# Fitting a helical minibinder to a Cytophagales response regulator

A binder for this site faced a mixed chemical problem: covering a stretch of hydrophobic side chains while accommodating the glutamates, arginines and lysines around it. Burying nonpolar surface is generally favorable, but stripping water from a charge is costly unless a partner takes its place.

The target was a response regulator transcription factor from Cytophagales, possibly just one domain of it, and the binder was an 82-residue helical miniprotein. Nothing was tested at the bench, so all structures and binding effects here are computational predictions.

Target sequence: MPDKITSREMQILNLIANEHTIEQIAEKLQISISTVESHRRNMFRKTGVKSVVGLIKEAIKQNWISIEST

Starting binder: SNEEEEDEEERDRKELKYIAKVAFLIIRLFKLKKKLGNDPEGKEEYKEIESFLDRMDDSPDPKKLYKELKKFIKEIKKKLKQ

A model of the two together, with the target as the first chain:
């Protein structure tokens, strides 16, 4: 079966959406920066996107992050 | 670890840093585009954001993209204040 985006990968996307740096993400999730990079690579692989723009378009389409403004 | 492995890890960390910065700015642009989609006075800026995102869709260099995003967002915000 194709791999699905994990809850950890969604956590990373949502922390980015809230202006966290990679260092802050690693600290908050208690993982290494290398592990954050592994998650980033896995997200690109699982979605088939080739760019950051493509990843964010997919994340919005799939509702992994919210762009709704209240 | 050897010198080549350390250089590769540092390159990956620098790229990841810019990927995160770019992702945040792209999310801001999508939020702005959505807000403008229901605003007749924002039609031109809506189209500009859409065109910019399409041009940047295949950009592989996140550091370059970050610089262009910062410049573009600054210009769009200036236009929307008028």
């Amino acid at each position: 079966m194709p791999d699905k985006i994990t809850s950890r990968e969604m956590q990373i996307l949502n922390l980015i959406a809230n202006e966290h740096t990679i260092e802050q993400i690693a600290e908050k999730l208690q993982i290494s920066i290398s592990t954050v990079e592994s998650h980033r690579r896995n997200m690109f692989r699982k979605t088939g996107v080739k760019s950051v723009v493509g990843l964010i378009k997919e994340a919005i389409k799939q509702n992994w992050i919210s762009i709704e403004s209240t | 670890s050897n010198e080549e492995e350390e250089d590769e890890e540092e390159r990956d960390r620098k790229e990841l840093k810019y990927i995160a910065k770019v992702a945040f700015l792209i999310i801001r642009l999508f939020k702005l585009k959505k807000k403008l989609g229901n605003d007749p006075e924002g039609k031109e800026e809506y189209k500009e954001i859409e065109s910019f995102l399409d041009r940047m869709d295949d950009s592989p260099d996140p550091k370059k993209l970050y610089k262009e995003l910062k410049k573009f967002i600054k210009e769009i915000k200036k236009k929307l204040k008028q």

Each step made substitutions in the template, meaning the best binder so far, and was judged against it.

## 1. Positions 30, 31 and 57

The combination p.Phe30Tyr + p.Lys31Val + p.Asp57Val was predicted to impair binding severely. In the binder's first helix, Tyr30 lost phenylalanine's contact with target Ile67, although Val31 still touched that residue. In the second helix, Val57 gave up a salt bridge to target Lys57 and contact with target Val53. The lost charge pair may have mattered, but no substitution was tested alone.

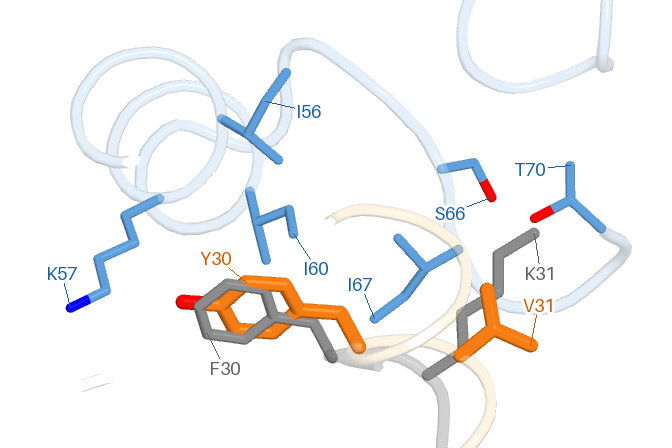
The substitutions p.Phe30Tyr + p.Lys31Val near target Ile56, Lys57, Ile60 and Ile67, with old side chains gray, new ones orange and target residues blue. Dashes in these pictures mark polar contacts in a single prediction; some don't hold up in repeat predictions, and the text doesn't count them.

## 2. Positions 20 and 24

With p.Ala20Thr + p.Phe24Thr, predicted binding was essentially unchanged. Thr24 kept the phenylalanine's contact with target Glu19 but no longer reached Ile16 or Ala17. Meanwhile, binder Thr20 picked up target Ile16 and binder Arg28 paired with target Glu19, perhaps compensating for the missing ring. The template stayed.

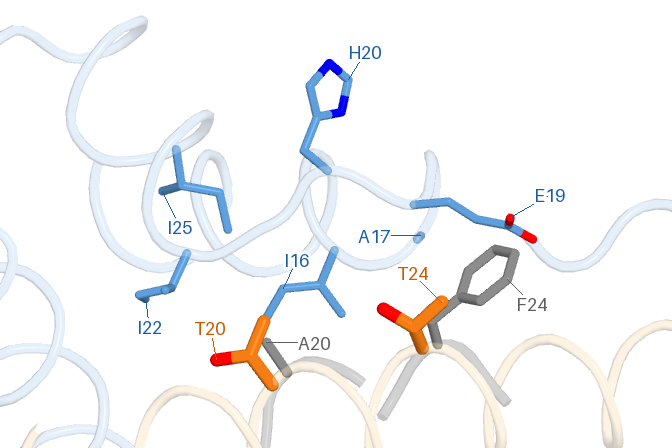
The p.Ala20Thr + p.Phe24Thr pair beside target Ile16, Ala17, Glu19 and Ile22.

## 3. Position 31

On its own, p.Lys31Tyr was predicted to be harmful and was dropped. The tyrosine preserved lysine's contact with target Ile67 and added a hydrogen bond to target Ser69. That gain does not explain the outcome, though a rigid, uncharged ring may suit this loop less than a flexible cation.

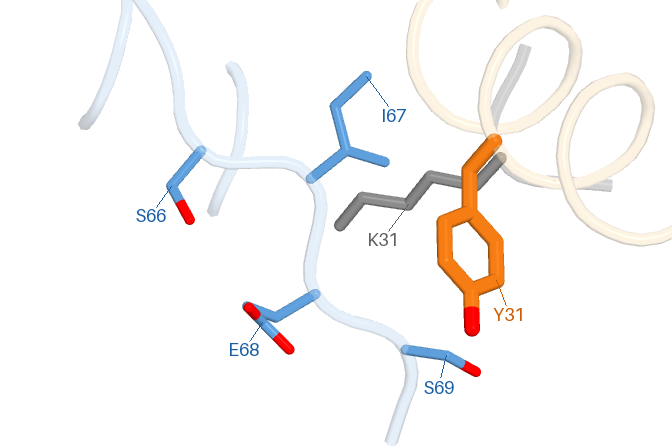
The p.Lys31Tyr site with target Ile67 and Ser69.

## 4. Positions 19 and 24

Predicted affinity was lower after p.Ile19His + p.Phe24Tyr. His19 stayed against target Arg40 but lost isoleucine's contact with Val52. Tyr24 hydrogen-bonded to target Glu19 while leaving Ile16 and Ala17. Both changes added polarity at the expense of hydrophobic contact, a plausible cause of the decline, and neither was kept.

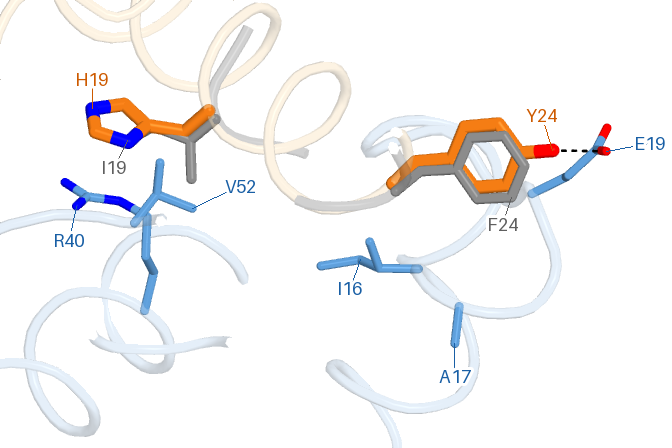
The p.Ile19His + p.Phe24Tyr pair among target Ile16, Glu19, Arg40 and Val52.

## 5. Position 31

The substitution p.Lys31Arg was predicted to improve binding. Like lysine, arginine lay against target Ile67, but it also hydrogen-bonded to the backbone of target Ala17 and Ser66. Its broad guanidinium group is well suited to engaging backbone carbonyls, which probably accounts for the gain. This design became the template.

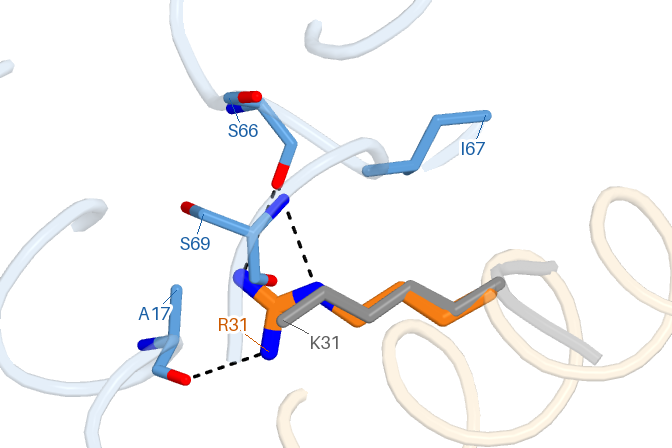
The p.Lys31Arg site with target Ala17, Ser66 and Ile67.

## 6. Positions 24, 30 and 65

A much weaker binder was expected from p.Phe24Asp + p.Phe30Gln + p.Leu65Ile. Asp24 replaced the ring's contacts with a negative charge near target Glu19. Gln30 touched target Ile60 and Ile67 but left Ile56 and Lys57. In the third helix, Ile65 settled against target Val53, which leucine had only grazed. Repulsion and lost hydrophobic cover likely outweighed that addition, and the set was discarded.

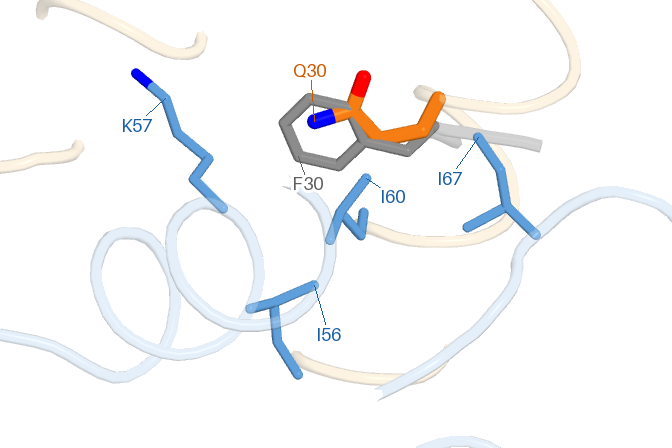
The p.Phe30Gln site with target Ile56, Lys57, Ile60 and Ile67.

## 7. Positions 30 and 65

Predicted binding was far weaker with p.Phe30Tyr + p.Leu65Glu, leaving the template in place. Tyr30 exchanged target Ile56 for Ile67. Glu65 gained a hydrogen bond to target Ser51 but brought a charge against nonpolar Val53, and binder Leu16 lost target Val36 and Arg40. A polar group at position 30 had again accompanied a steep decline, though never in isolation.

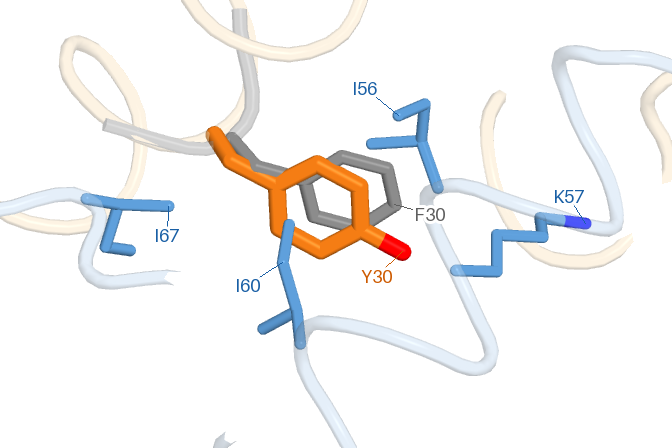
The p.Phe30Tyr site among target Ile56, Lys57, Ile60 and Ile67.

## 8. Position 34

The single change p.Lys34His was predicted to be harmless, with no clear benefit. Histidine maintained contact with target Ile67 and Glu68 but lacked lysine's salt bridge to Glu68, suggesting that this charge pair contributed little. The template kept its lysine.

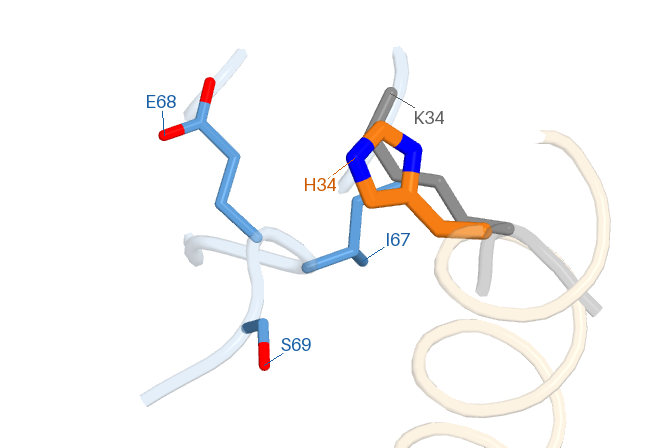
The p.Lys34His site beside target Ile67 and Glu68.

## 9. Positions 15, 26 and 34

Together, p.Glu15Arg + p.Ile26Thr + p.Lys34His gave higher predicted affinity, and all were carried forward. Glu15 had made no lasting contact, whereas Arg15 formed a salt bridge with target Glu37, despite lying near the positive Arg40. The smaller Thr26 held target Val53 and Ile56 but released Val52, and His34 touched only target Ile67. The new charge pair is an attractive explanation, although Arg15 and Thr26 were not separated.

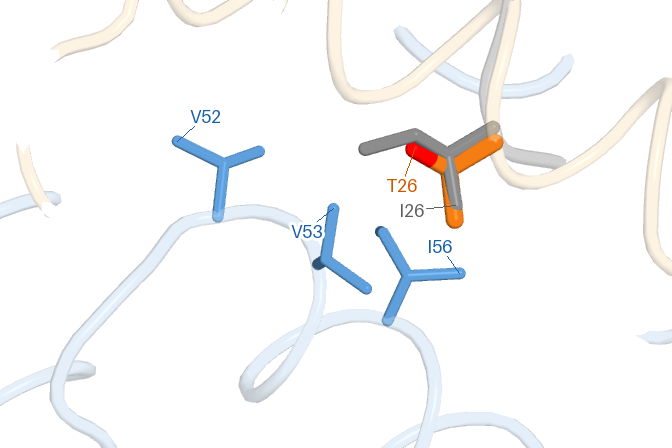
The p.Ile26Thr site with target Val52, Val53 and Ile56.

## 10. Positions 24, 27 and 31

The set p.Phe24Leu + p.Ile27Val + p.Arg31Phe was predicted to impair binding and was not retained. Leu24 lost target Ala17, while the shorter Val27 lost both Ala17 and Ile65. Phe31 shifted toward target Glu68 and Ser69 and could not supply arginine's hydrogen bond to the Ser66 backbone. Thinner packing and the missing bond may both have contributed.

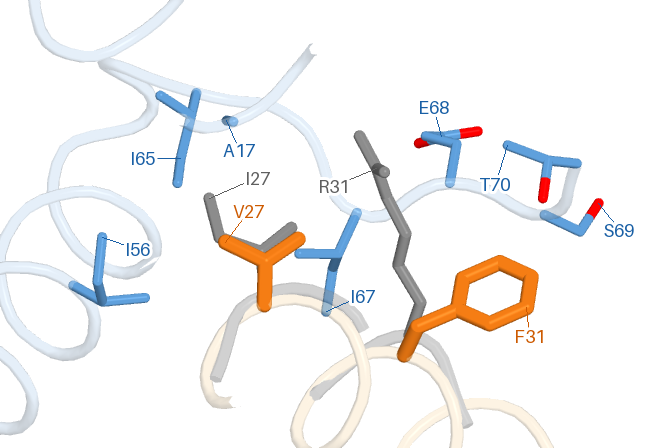
The p.Ile27Val + p.Arg31Phe pair near target Ala17, Ile56, Ile65, Glu68 and Ser69.

## 11. Position 16

Predicted binding was weaker with p.Leu16Met. Leucine had nestled among target Ile22, Val36, Glu37 and Arg40, but methionine reached only Ile22 and Glu37. Since both side chains are hydrophobic, the branched shape probably mattered, and Leu16 stayed.

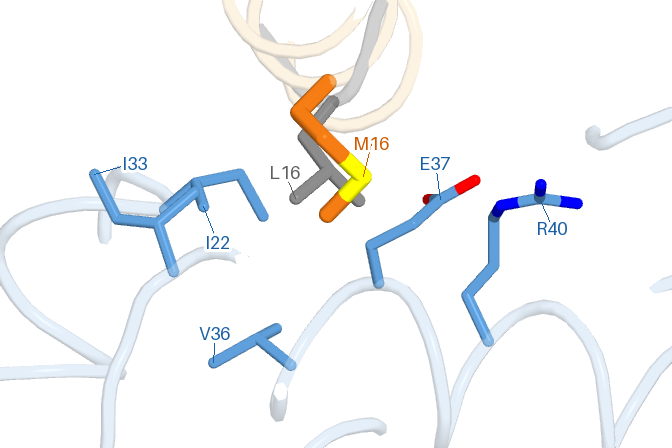
The p.Leu16Met site among target Ile22, Val36, Glu37 and Arg40.

## 12. Position 30

Introducing p.Phe30Ile left predicted affinity about level. Isoleucine touched target Ile60 but gave up Ile56 and Lys57, while binder Arg31 moved its backbone hydrogen bond from target Ser66 to Ile67. Set beside the tyrosine and glutamine designs, this suggested that nonpolar character mattered more here than an aromatic ring. Phe30 remained in the template.

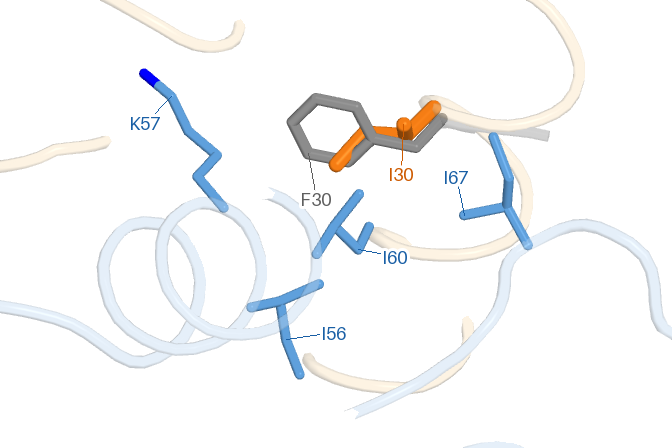
The p.Phe30Ile site with target Ile56, Lys57 and Ile60.

## 13. Position 19

The design carrying p.Ile19Phe was expected to be a stronger binder and became the template. Phenylalanine retained isoleucine's contacts with target Arg40 and Val52 and extended to Ile16, Phe44 and Leu55. The larger ring apparently filled a hydrophobic pocket that isoleucine had only partly occupied.

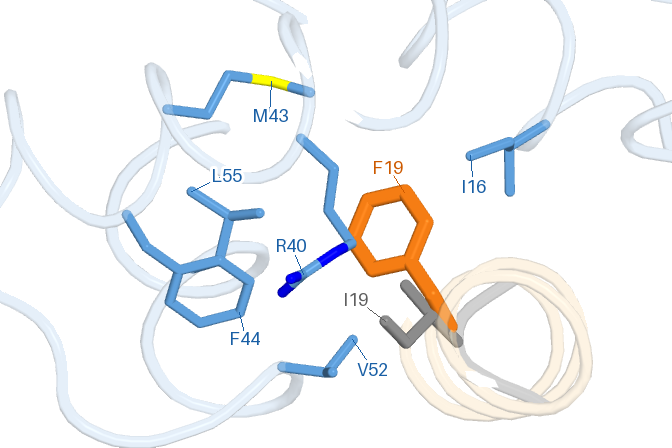
The p.Ile19Phe site amid target Ile16, Arg40, Phe44, Val52 and Leu55.

## 14. Positions 12, 24 and 54

No appreciable change in binding was predicted for p.Asp12Glu + p.Phe24Met + p.Asp54Phe. Glu12 stayed against target Glu37 but lost aspartate's hydrogen bond to Ser34. Met24 touched only target Glu19, and Phe54 abandoned the salt bridge to target Lys57 without finding another partner. Salt bridges from binder Arg15 to target Glu37 and binder Arg28 to target Glu19 may have offset these losses. The template was unchanged.

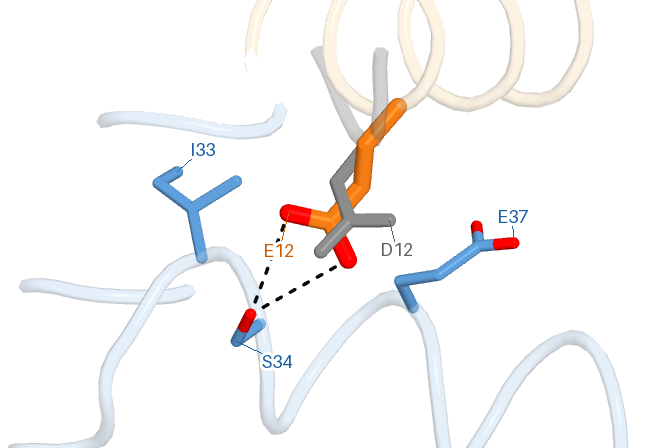
The p.Asp12Glu site near target Ser34 and Glu37.

## 15. Positions 12 and 57

The pair p.Asp12Arg + p.Asp57Glu was predicted to be helpful and was adopted. Arg12 lay along target Ile33, Ser34 and Glu37, removing a negative charge from beside that glutamate, and binder Arg15 regained its salt bridge there. Glu57 preserved aspartate's backbone hydrogen bond with target Ser51 and salt bridge to target Lys57. Relief of repulsion seems plausible, but neither substitution was tried alone.

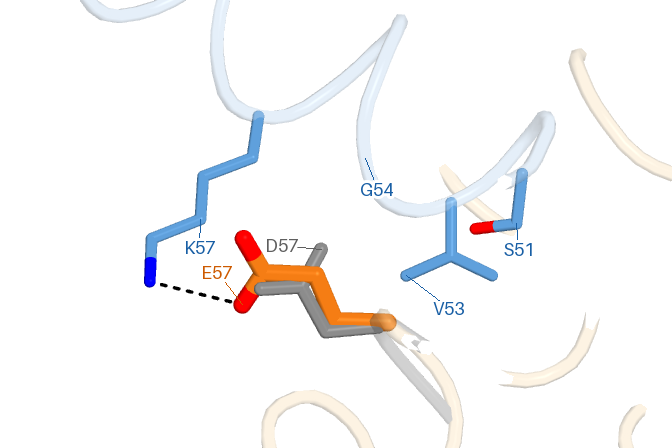
The p.Asp57Glu site with target Ser51 and Lys57.

## 16. Positions 20, 22 and 24

Predicted binding held steady with p.Ala20Val + p.Val22Ala + p.Phe24Thr, so the template did too. Val20 added target Ile25 to alanine's contacts, Ala22 still reached target Val52, and Thr24 lost target Ile16 and Ala17. As in step 2, a larger residue at position 20 and a salt bridge from binder Arg28 to target Glu19 may have balanced the ring's removal.

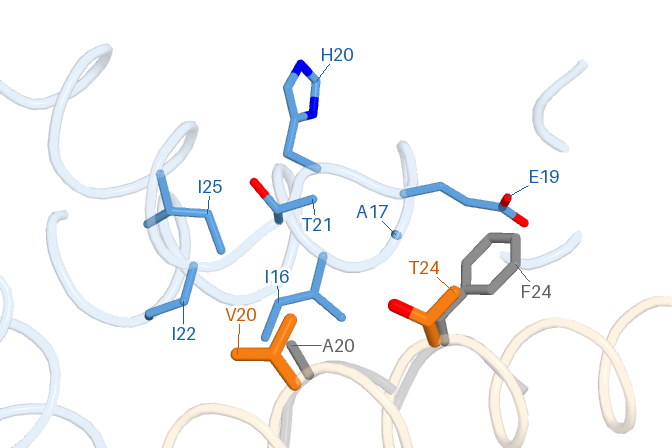
The p.Ala20Val + p.Phe24Thr pair near target Ile16, Glu19, Ile22 and Ile25.

## 17. Positions 15 and 19

With p.Arg15Tyr + p.Phe19Tyr, predicted affinity was lower, and both were set aside. Tyr15 lost the salt bridge to target Glu37 and made no persistent contact. Tyr19 kept target Arg40, Phe44 and Val52 but lost Ile16, Met43 and Leu55. Its hydroxyl may have been unwelcome in the pocket, though the missing charge pair could also explain the result.

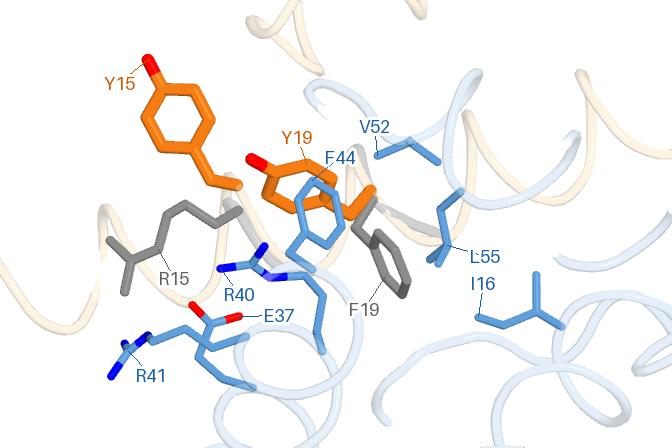
The p.Arg15Tyr + p.Phe19Tyr pair among target Glu37, Arg40, Phe44, Val52 and Leu55.

## 18. Position 56

The substitution p.Met56Ala, in the second helix, was predicted to be neutral. Alanine still touched target Val53, suggesting that methionine's extra length added little. Binder Asp54 also lost its salt bridge to target Lys57 without evident cost. The template kept Met56.

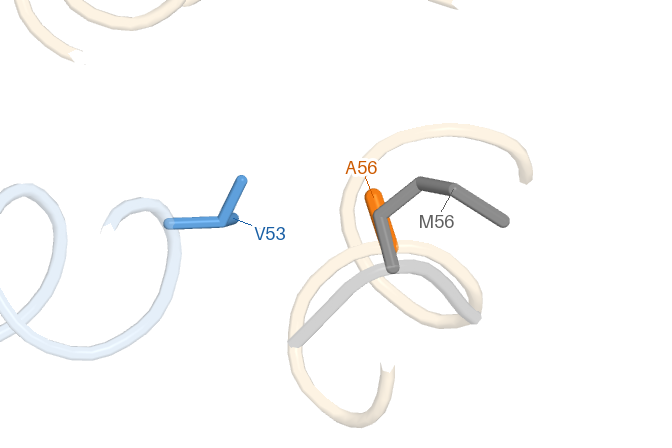
The p.Met56Ala site beside target Val53.

## What this target wants from a binder

The best design emerged from step 15 and carried p.Asp12Arg + p.Glu15Arg + p.Ile19Phe + p.Ile26Thr + p.Lys31Arg + p.Lys34His + p.Asp57Glu. Its predicted binding was far stronger than the starting binder's, and its interface was modelled with confidence.

Final binder: SNEEEEDEEERRRKRLKYFAKVAFLTIRLFRLKHKLGNDPEGKEEYKEIESFLDRMEDSPDPKKLYKELKKFIKEIKKKLKQ

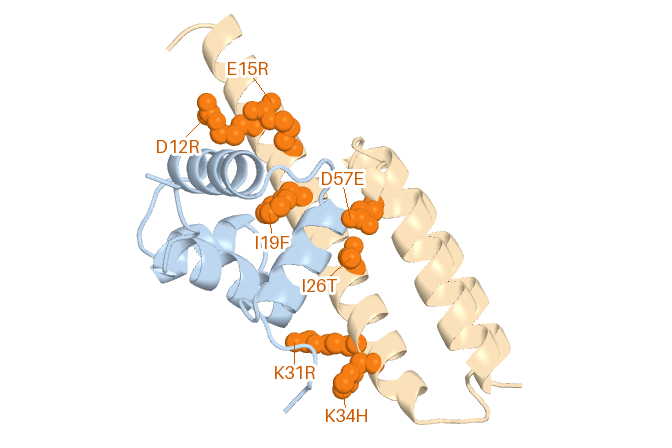
The whole final complex, with the target pale blue, the binder pale orange and side chains that differ from the start as orange spheres.

The predictions favored a hydrophobic face on the binder's first helix: branched Leu16 against target Ile22 and Val36, Phe19 in the pocket by target Phe44 and Leu55, and a nonpolar residue at position 30 against target Ile60. Ile27 also covered target Ala17, Ile56 and Ile65, although it was never varied alone.

Around that face, they favored Arg31 for bonding to the target's loop backbone. With less certainty, they favored arginines at binder positions 12 and 15 near target Glu37, and an acidic residue at binder position 57 facing target Lys57. Positions 34 and 56 tolerated change, as did 20, 22, 24 and 54 in certain combinations.

The models argued against methionine at binder position 16 and aromatic rings at 31. On evidence from combined substitutions, they also disfavored polar groups at 19 and 30, and acidic side chains beside target Glu19 or against target Val53.